The starting design is a 67-residue minibinder whose second and third helices lie against a helix of its target, a RusA family crossover junction endodeoxyribonuclease from Eubacteriales.

Target: MRIVLNGVPPSLNRFAGRLNGWEYRGEKERWTSAVQWLAKRELARLGRPAAPDFAHVAITYFFPDRRRRDPDNYGGKFLLDGLTKAGAIRDDSFAHIALTVRGDTDRKRPRTEIVVTEGDKK

Starting design: MKKLEDLKEEIKKRVIEKSGLSASKKNLDILSQVVEALKDENIKIKTEEDLDKIIDEFAKEFKEVNQ

Predicted complex (target, then binder):
Amino acid sequence: MRIVLNGVPPSLNRFAGRLNGWEYRGEKERWTSAVQWLAKRELARLGRPAAPDFAHVAITYFFPDRRRRDPDNYGGKFLLDGLTKAGAIRDDSFAHIALTVRGDTDRKRPRTEIVVTEGDKK
Amino acid sequence: MKKLEDLKEEIKKRVIEKSGLSASKKNLDILSQVVEALKDENIKIKTEEDLDKIIDEFAKEFKEVNQ
């Protein structure tokens, strides 16, 4: 299944020691709830399949500029929580997913693309 | 025939009202993000019944996500 959200979640380091914890919680709830909602709609469209035992989750961020961004600040925790709550994945553990995170640039349409496919661990 | 994006503000207003959720910044931001994400799905609205159905669906779904 595939879902696309406008924009890119904030870097985790934006909240370290300089930002109000309320802003962090607000962004977390916004991204997790939006992913949960969109994933639930996509699952319903696909006939409400059960979450696979193992899934490949591919996240691609399309940033609005080419500024340096480090992947470890864009691990996708808010997005994975939304997928779990929707039942698109069993959970975000190594036992149940392989995660790929990629960054790209699109100045005209910054966005986050999430692709979940049934995986074969081995 | 109308597109989801042509009715975006009406849909957001009516979904908040129908869901019973507060018109807080958080709820409006979530709803805006979902509506923006779905405008590329080429959802078309031909009648008022089509619109009413979408409002009912979104209101139900939004309540479920926020509970």

Target W37 sits amid binder I30, L31 and V34 from helix 2 and F58, E61, F62 and V65 from helix 3. Binder E61 also hydrogen-bonds to it and forms a salt bridge with target R41. Further salt bridges join binder K26, D40 and E64 to target E29, R109 and K40, respectively.

All structures and outcomes here come from computation, and none is measured. Each variant edits the template, the best design so far, and is compared with it.

## Variant 1

What does L31A+E61I do to the starting design?

Prediction: The variant underperforms in silico. In helix 2, alanine no longer reaches target W37. In helix 3, isoleucine still touches target W37 and R41 but cannot make glutamate's hydrogen bond or salt bridge. Binder E41 picks up a bridge to target R41, apparently without making up the difference. Either edit could be responsible.

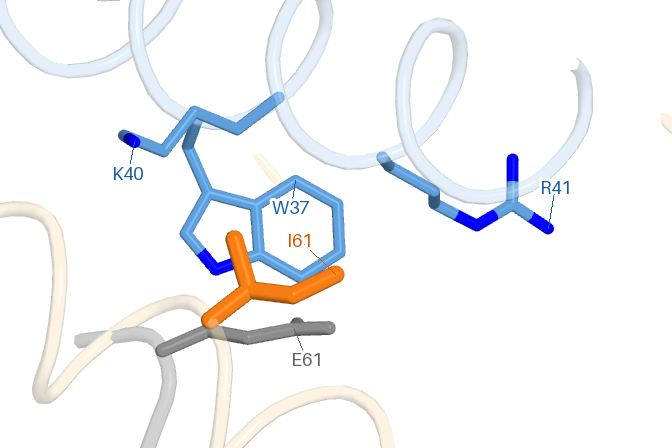
E61I beside target W37, K40 and R41, with the old side chain gray, the new one orange and target residues blue. The close-ups each come from a single predicted structure, whose polar contacts are dashed; some don't hold up in repeat predictions, and the text doesn't count them.

## Variant 2

How does I30W fare in helix 2?

Prediction: Predicted affinity decreases sharply. The isoleucine rests against target R30, S33 and W37, whereas the tryptophan variant cannot be placed on the target with confidence. A large, rigid indole is probably too much for this space.

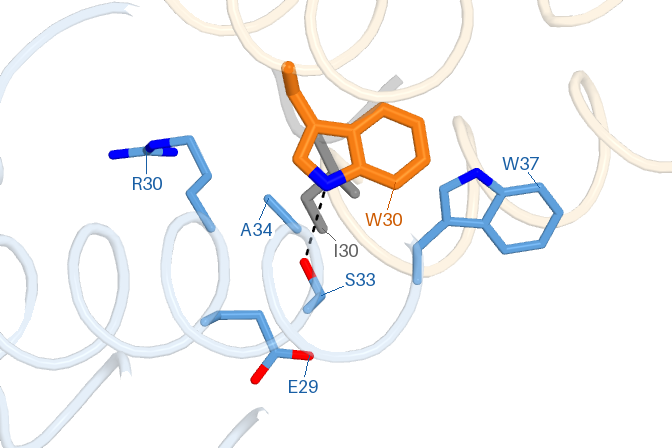
I30W with target E29, R30, S33, A34 and W37.

## Variant 3

What follows from F58Q in helix 3?

Prediction: The edit is predicted to be very harmful. The phenylalanine lies against target W37 and R41, and with glutamine no reliable binding pose emerges. A polar amide is likely a poor substitute for a ring that can cover both tryptophan and arginine.

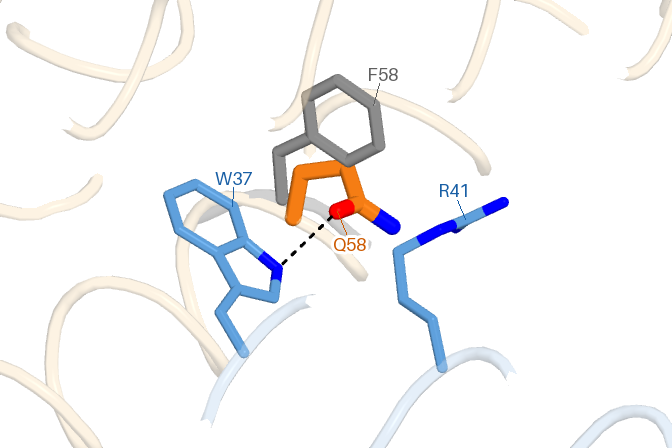
F58Q near target W37 and R41.

## Variant 4

V34L adds one carbon in helix 2. What is the effect?

Prediction: Predicted affinity decreases. Valine nestles among target A34, W37 and L38, while leucine keeps only W37 of these and reaches toward target R41. Binder L38 also loses its contacts with target L38 and R41. The longer side chain seems to disturb a close fit, despite new contacts at the edge with target R30 and N6.

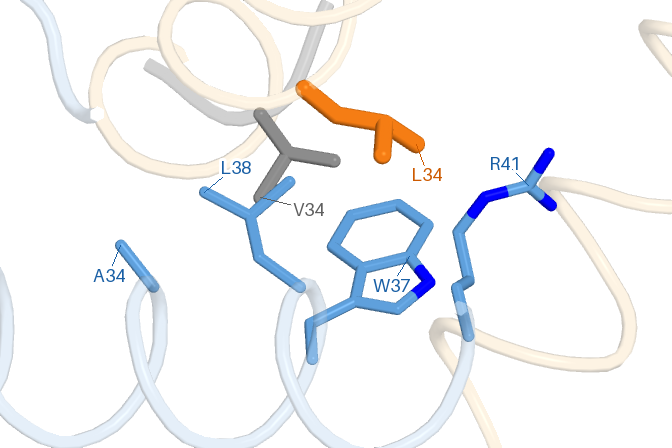
V34L among target A34, W37, L38 and R41.

## Variant 5

What happens with F58V+F62I, both in helix 3?

Prediction: This variant underperforms badly in silico. Both phenylalanines touch target W37 in the template, and F58 also meets target R41. With smaller, branched side chains the modelled complex becomes uncertain. Hydrophobic character alone may not be enough here, though the two edits cannot be judged separately.

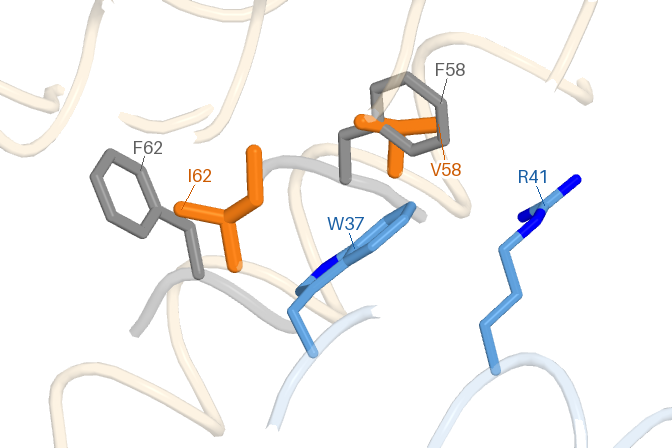
F58V+F62I with target W37 and R41.

## Variant 6

How does Q33M+F58Y compare with the template?

Prediction: It outperforms the template in silico. In helix 2, glutamine touches target L5 and A34; methionine keeps A34 and exchanges L5 for target R30 and W31. Its flexible, nonpolar chain plausibly suits the tryptophan and the arginine's carbon stem. Tyrosine preserves the ring at 58 and its contacts with target W37 and R41.

Binder E41 gains a salt bridge to target R41, while binder K26 loses its bridge to target E29, and binder K39 comes near the like-charged target R109. Neither edit can claim the gain alone, and both enter the template.

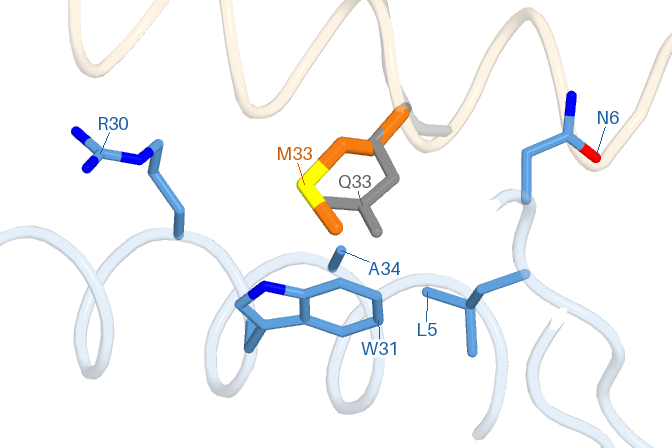
Q33M with target L5, N6, R30, W31 and A34.

## Variant 7

What comes of I30G+E36F in helix 2?

Prediction: The pair is predicted to be severely harmful. Glycine removes the side chain that meets target R30, S33 and W37, and tends to loosen helices. Phenylalanine cannot make the hydrogen bond from binder E36 to target N6. No dependable pose remains to show which loss matters more.

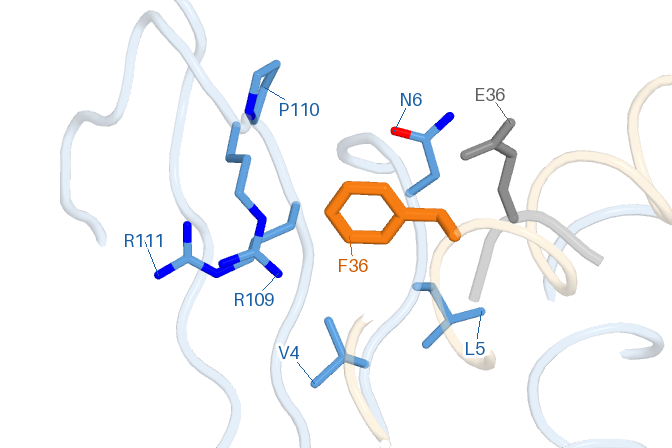
E36F near target V4, L5, N6, R109, P110 and R111.

## Variant 8

What is the result of E61W+F62W in helix 3?

Prediction: Predicted affinity decreases steeply. Binder W61 touches target Q36, W37 and K40, but glutamate's hydrogen bond to W37 and salt bridge to target R41 are gone. Binder W62 makes no lasting contact where phenylalanine met W37. Binder L31 and V34 also lose contacts, so the added bulk may unsettle helix 2, despite new salt bridges at the rim.

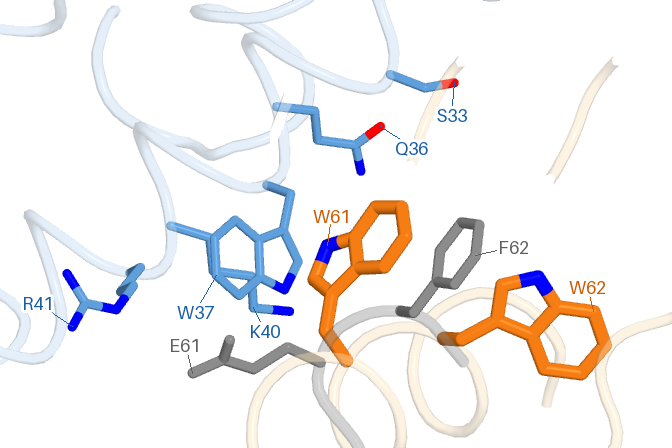
E61W+F62W with target S33, Q36, W37, K40 and R41.

## Variant 9

And if the combination is D29W+E61W?

Prediction: The variant falls far below the template in silico. It removes the salt bridges from binder D29, in helix 2, to target R30 and from binder E61 to target R41, and its pose is too uncertain to interpret. Acids probably suit these arginines better than bulky neutral rings do, although neither edit is tested alone.

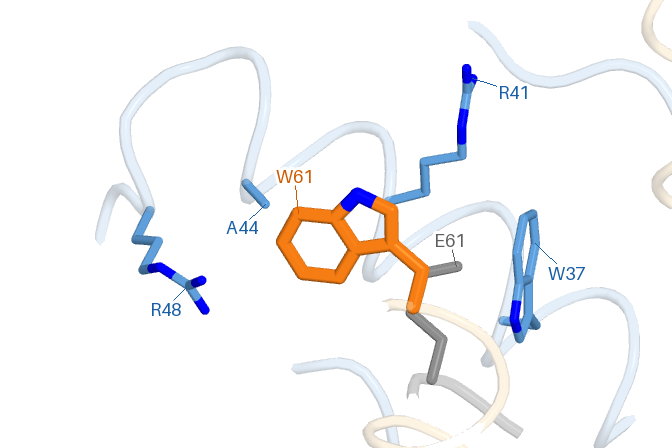
E61W with target W37, R41, A44 and R48.

## Variant 10

What does E36D change in helix 2?

Prediction: The edit is predicted to be helpful. Glutamate hydrogen-bonds to target N6, whereas the shorter aspartate only grazes it. Binder K39 is also no longer close to target R109, which may ease repulsion, but the contacts do not clearly explain the gain. E36D joins the template.

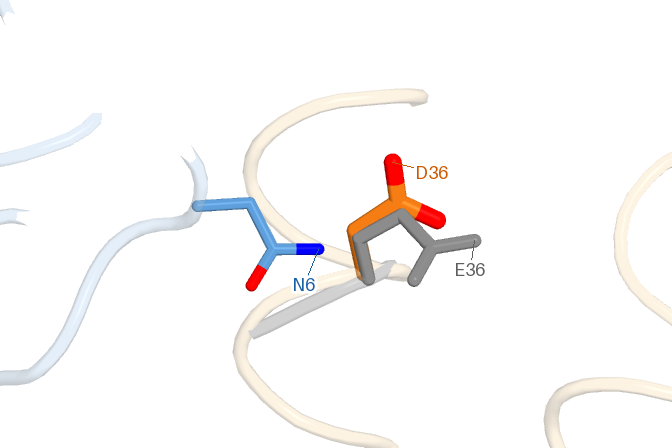
E36D beside target N6.

## Variant 11

How does the design respond to N42L+V65L?

Prediction: Predicted affinity increases. Position 42, in helix 2, has no stable contact with the target before or after. At the end of helix 3, valine touches target S33, Q36 and W37, and leucine keeps the latter two. Binder Y58 loses contact with target W37, binder E64 loses its bridge to target K40, and binder K39 is again near target R109.

The contacts therefore offer little explanation. Leucine favors helices more than asparagine or valine does, so either edit might steady the binder. Both are carried forward.

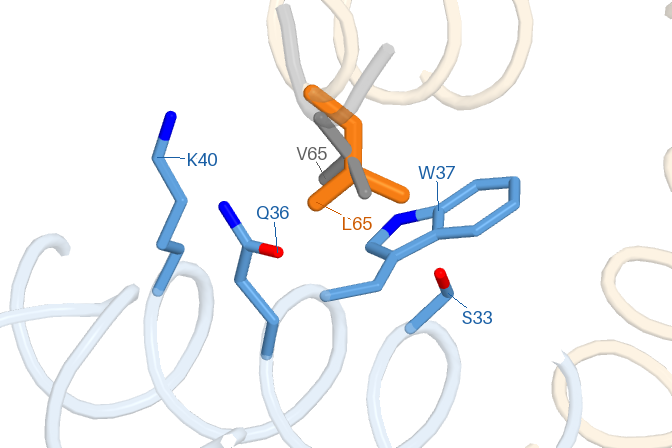
V65L with target S33, Q36, W37 and K40.

## Variant 12

What is the effect of L31F+L65A?

Prediction: The variant underperforms by a wide margin in silico. Phenylalanine at 31 touches target W37, as leucine does. Alanine at 65 keeps W37 but loses target Q36. Crowding in helix 2, thinner coverage from helix 3, or both could account for the drop.

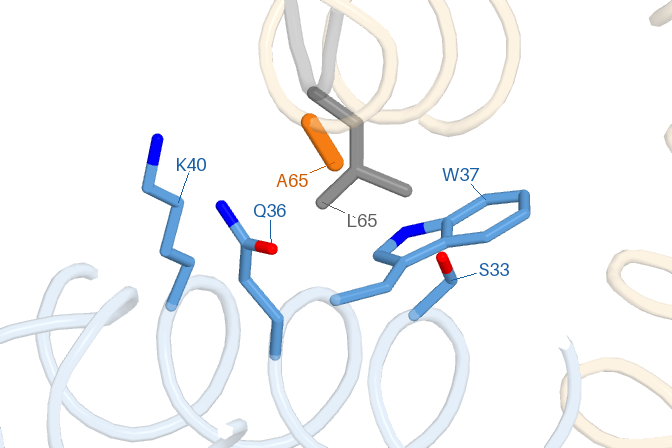
L65A near target S33, Q36, W37 and K40.

## Variant 13

Where does F62L+L65K leave the design?

Prediction: Predicted affinity decreases greatly. Leucine at 62 still touches target W37, but lysine at 65 leaves target Q36 and W37 for S33. Binder L31 loses W37 too, although Y58 regains it. Binder E61 gives up its hydrogen bond to W37 and forms a bridge to target K40. Together, a smaller side chain and a charged one appear to rearrange the cluster around the tryptophan.

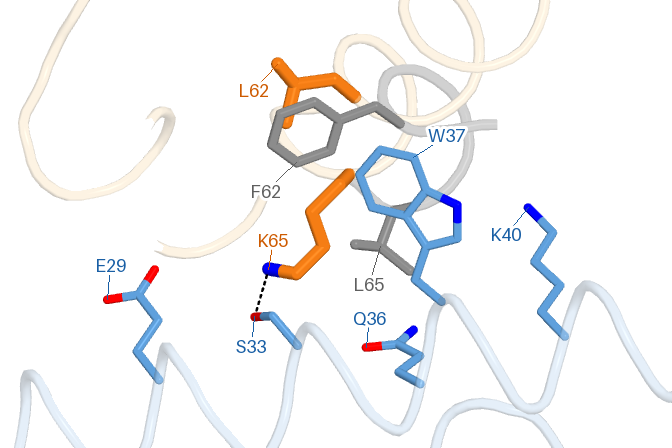
F62L+L65K with target E29, S33, Q36, W37 and K40.

## Variant 14

What should be expected of K26R+L65H?

Prediction: These edits are predicted to be harmful together. In helix 2, arginine forms a salt bridge with target E29, which lysine only touches in this template. Histidine at 65 hydrogen-bonds to target S33 and keeps Q36, but loses W37. The new polar contacts may be worth less than leucine's nonpolar contact with the tryptophan.

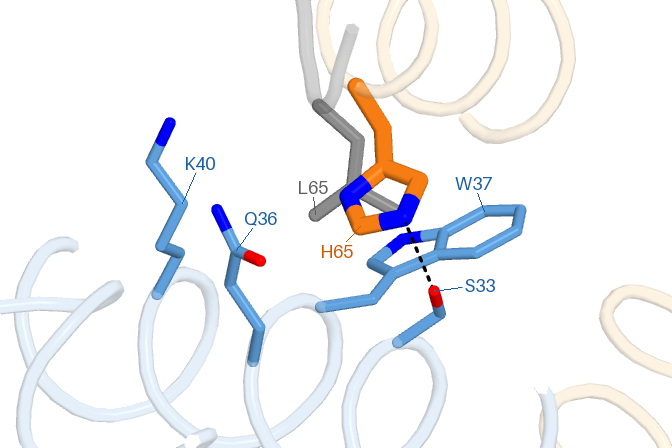
L65H among target S33, Q36, W37 and K40.

## Variant 15

What does L31F do by itself?

Prediction: It strongly underperforms in silico. Both side chains touch target W37, and the only contact lost is between binder K26 and target E29, which hardly explains so large a drop. The ring may fit poorly between the binder's helices and W37. This edit alone could account for the outcome of variant 12.

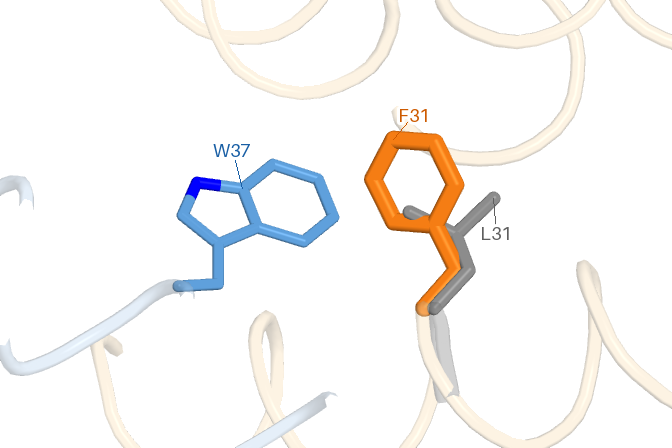
L31F beside target W37.

## Variant 16

How does E57K+L65A, in helix 3, turn out?

Prediction: Predicted affinity decreases. Binder E57 forms a salt bridge with target R41, and lysine puts a like charge there instead. Alanine at 65 still touches target W37 and meets Q36 through a backbone hydrogen bond, while binder A37 loses target L38. Repulsion and reduced bulk are both plausible causes. The drop is milder than in variant 12, consistent with L31F doing much of the damage there.

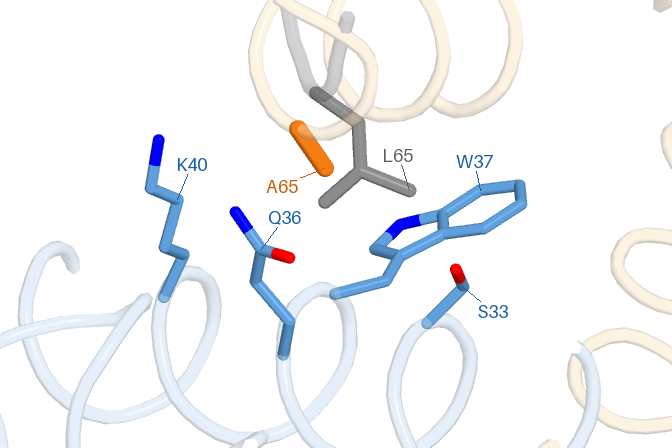
L65A with target S33, Q36, W37 and K40.

## The final design

The best design is variant 11, which carries Q33M+E36D+N42L+F58Y+V65L. It far outperforms the starting design in silico, and its interface is modelled with confidence.

Final design: MKKLEDLKEEIKKRVIEKSGLSASKKNLDILSMVVDALKDELIKIKTEEDLDKIIDEYAKEFKELNQ

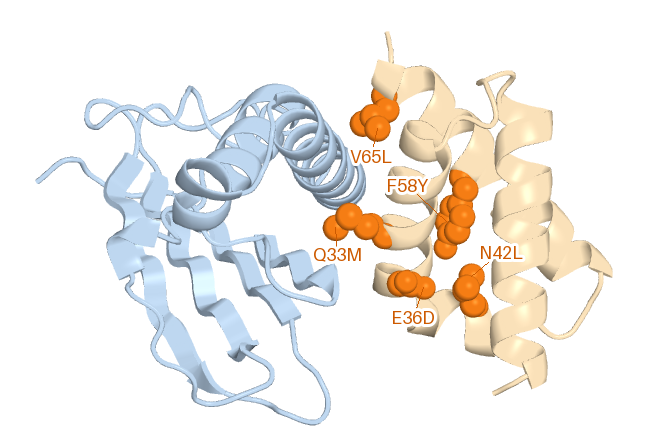
The final complex, with the target pale blue, the binder pale orange and side chains that differ from the start as orange spheres.

## What the target wants

The predictions favor a closely fitted nonpolar surround for target W37, supplied by binder L31, V34, F62 and L65. In helix 2 they favor moderate size: isoleucine at 30, leucine at 31 and valine at 34, each preferred to a larger replacement. Position 58 appears to need an aromatic ring, although Y58 has no steady target contact in the final model. Binder M33 covers target R30, W31 and A34, while binder A37 and L38 meet target L38.

Around target R41, the predictions favor acids at binder positions 41, 57 and 61, with E61 also hydrogen-bonding to W37. Aspartate is preferred to glutamate at binder position 36, for unclear reasons.

The clearest things to avoid are tryptophan at binder position 30, phenylalanine at 31, leucine at 34 and glutamine at 58. Combined edits also argue, less directly, against removing the acids near target R41, replacing binder F62, or making position 65 small or polar.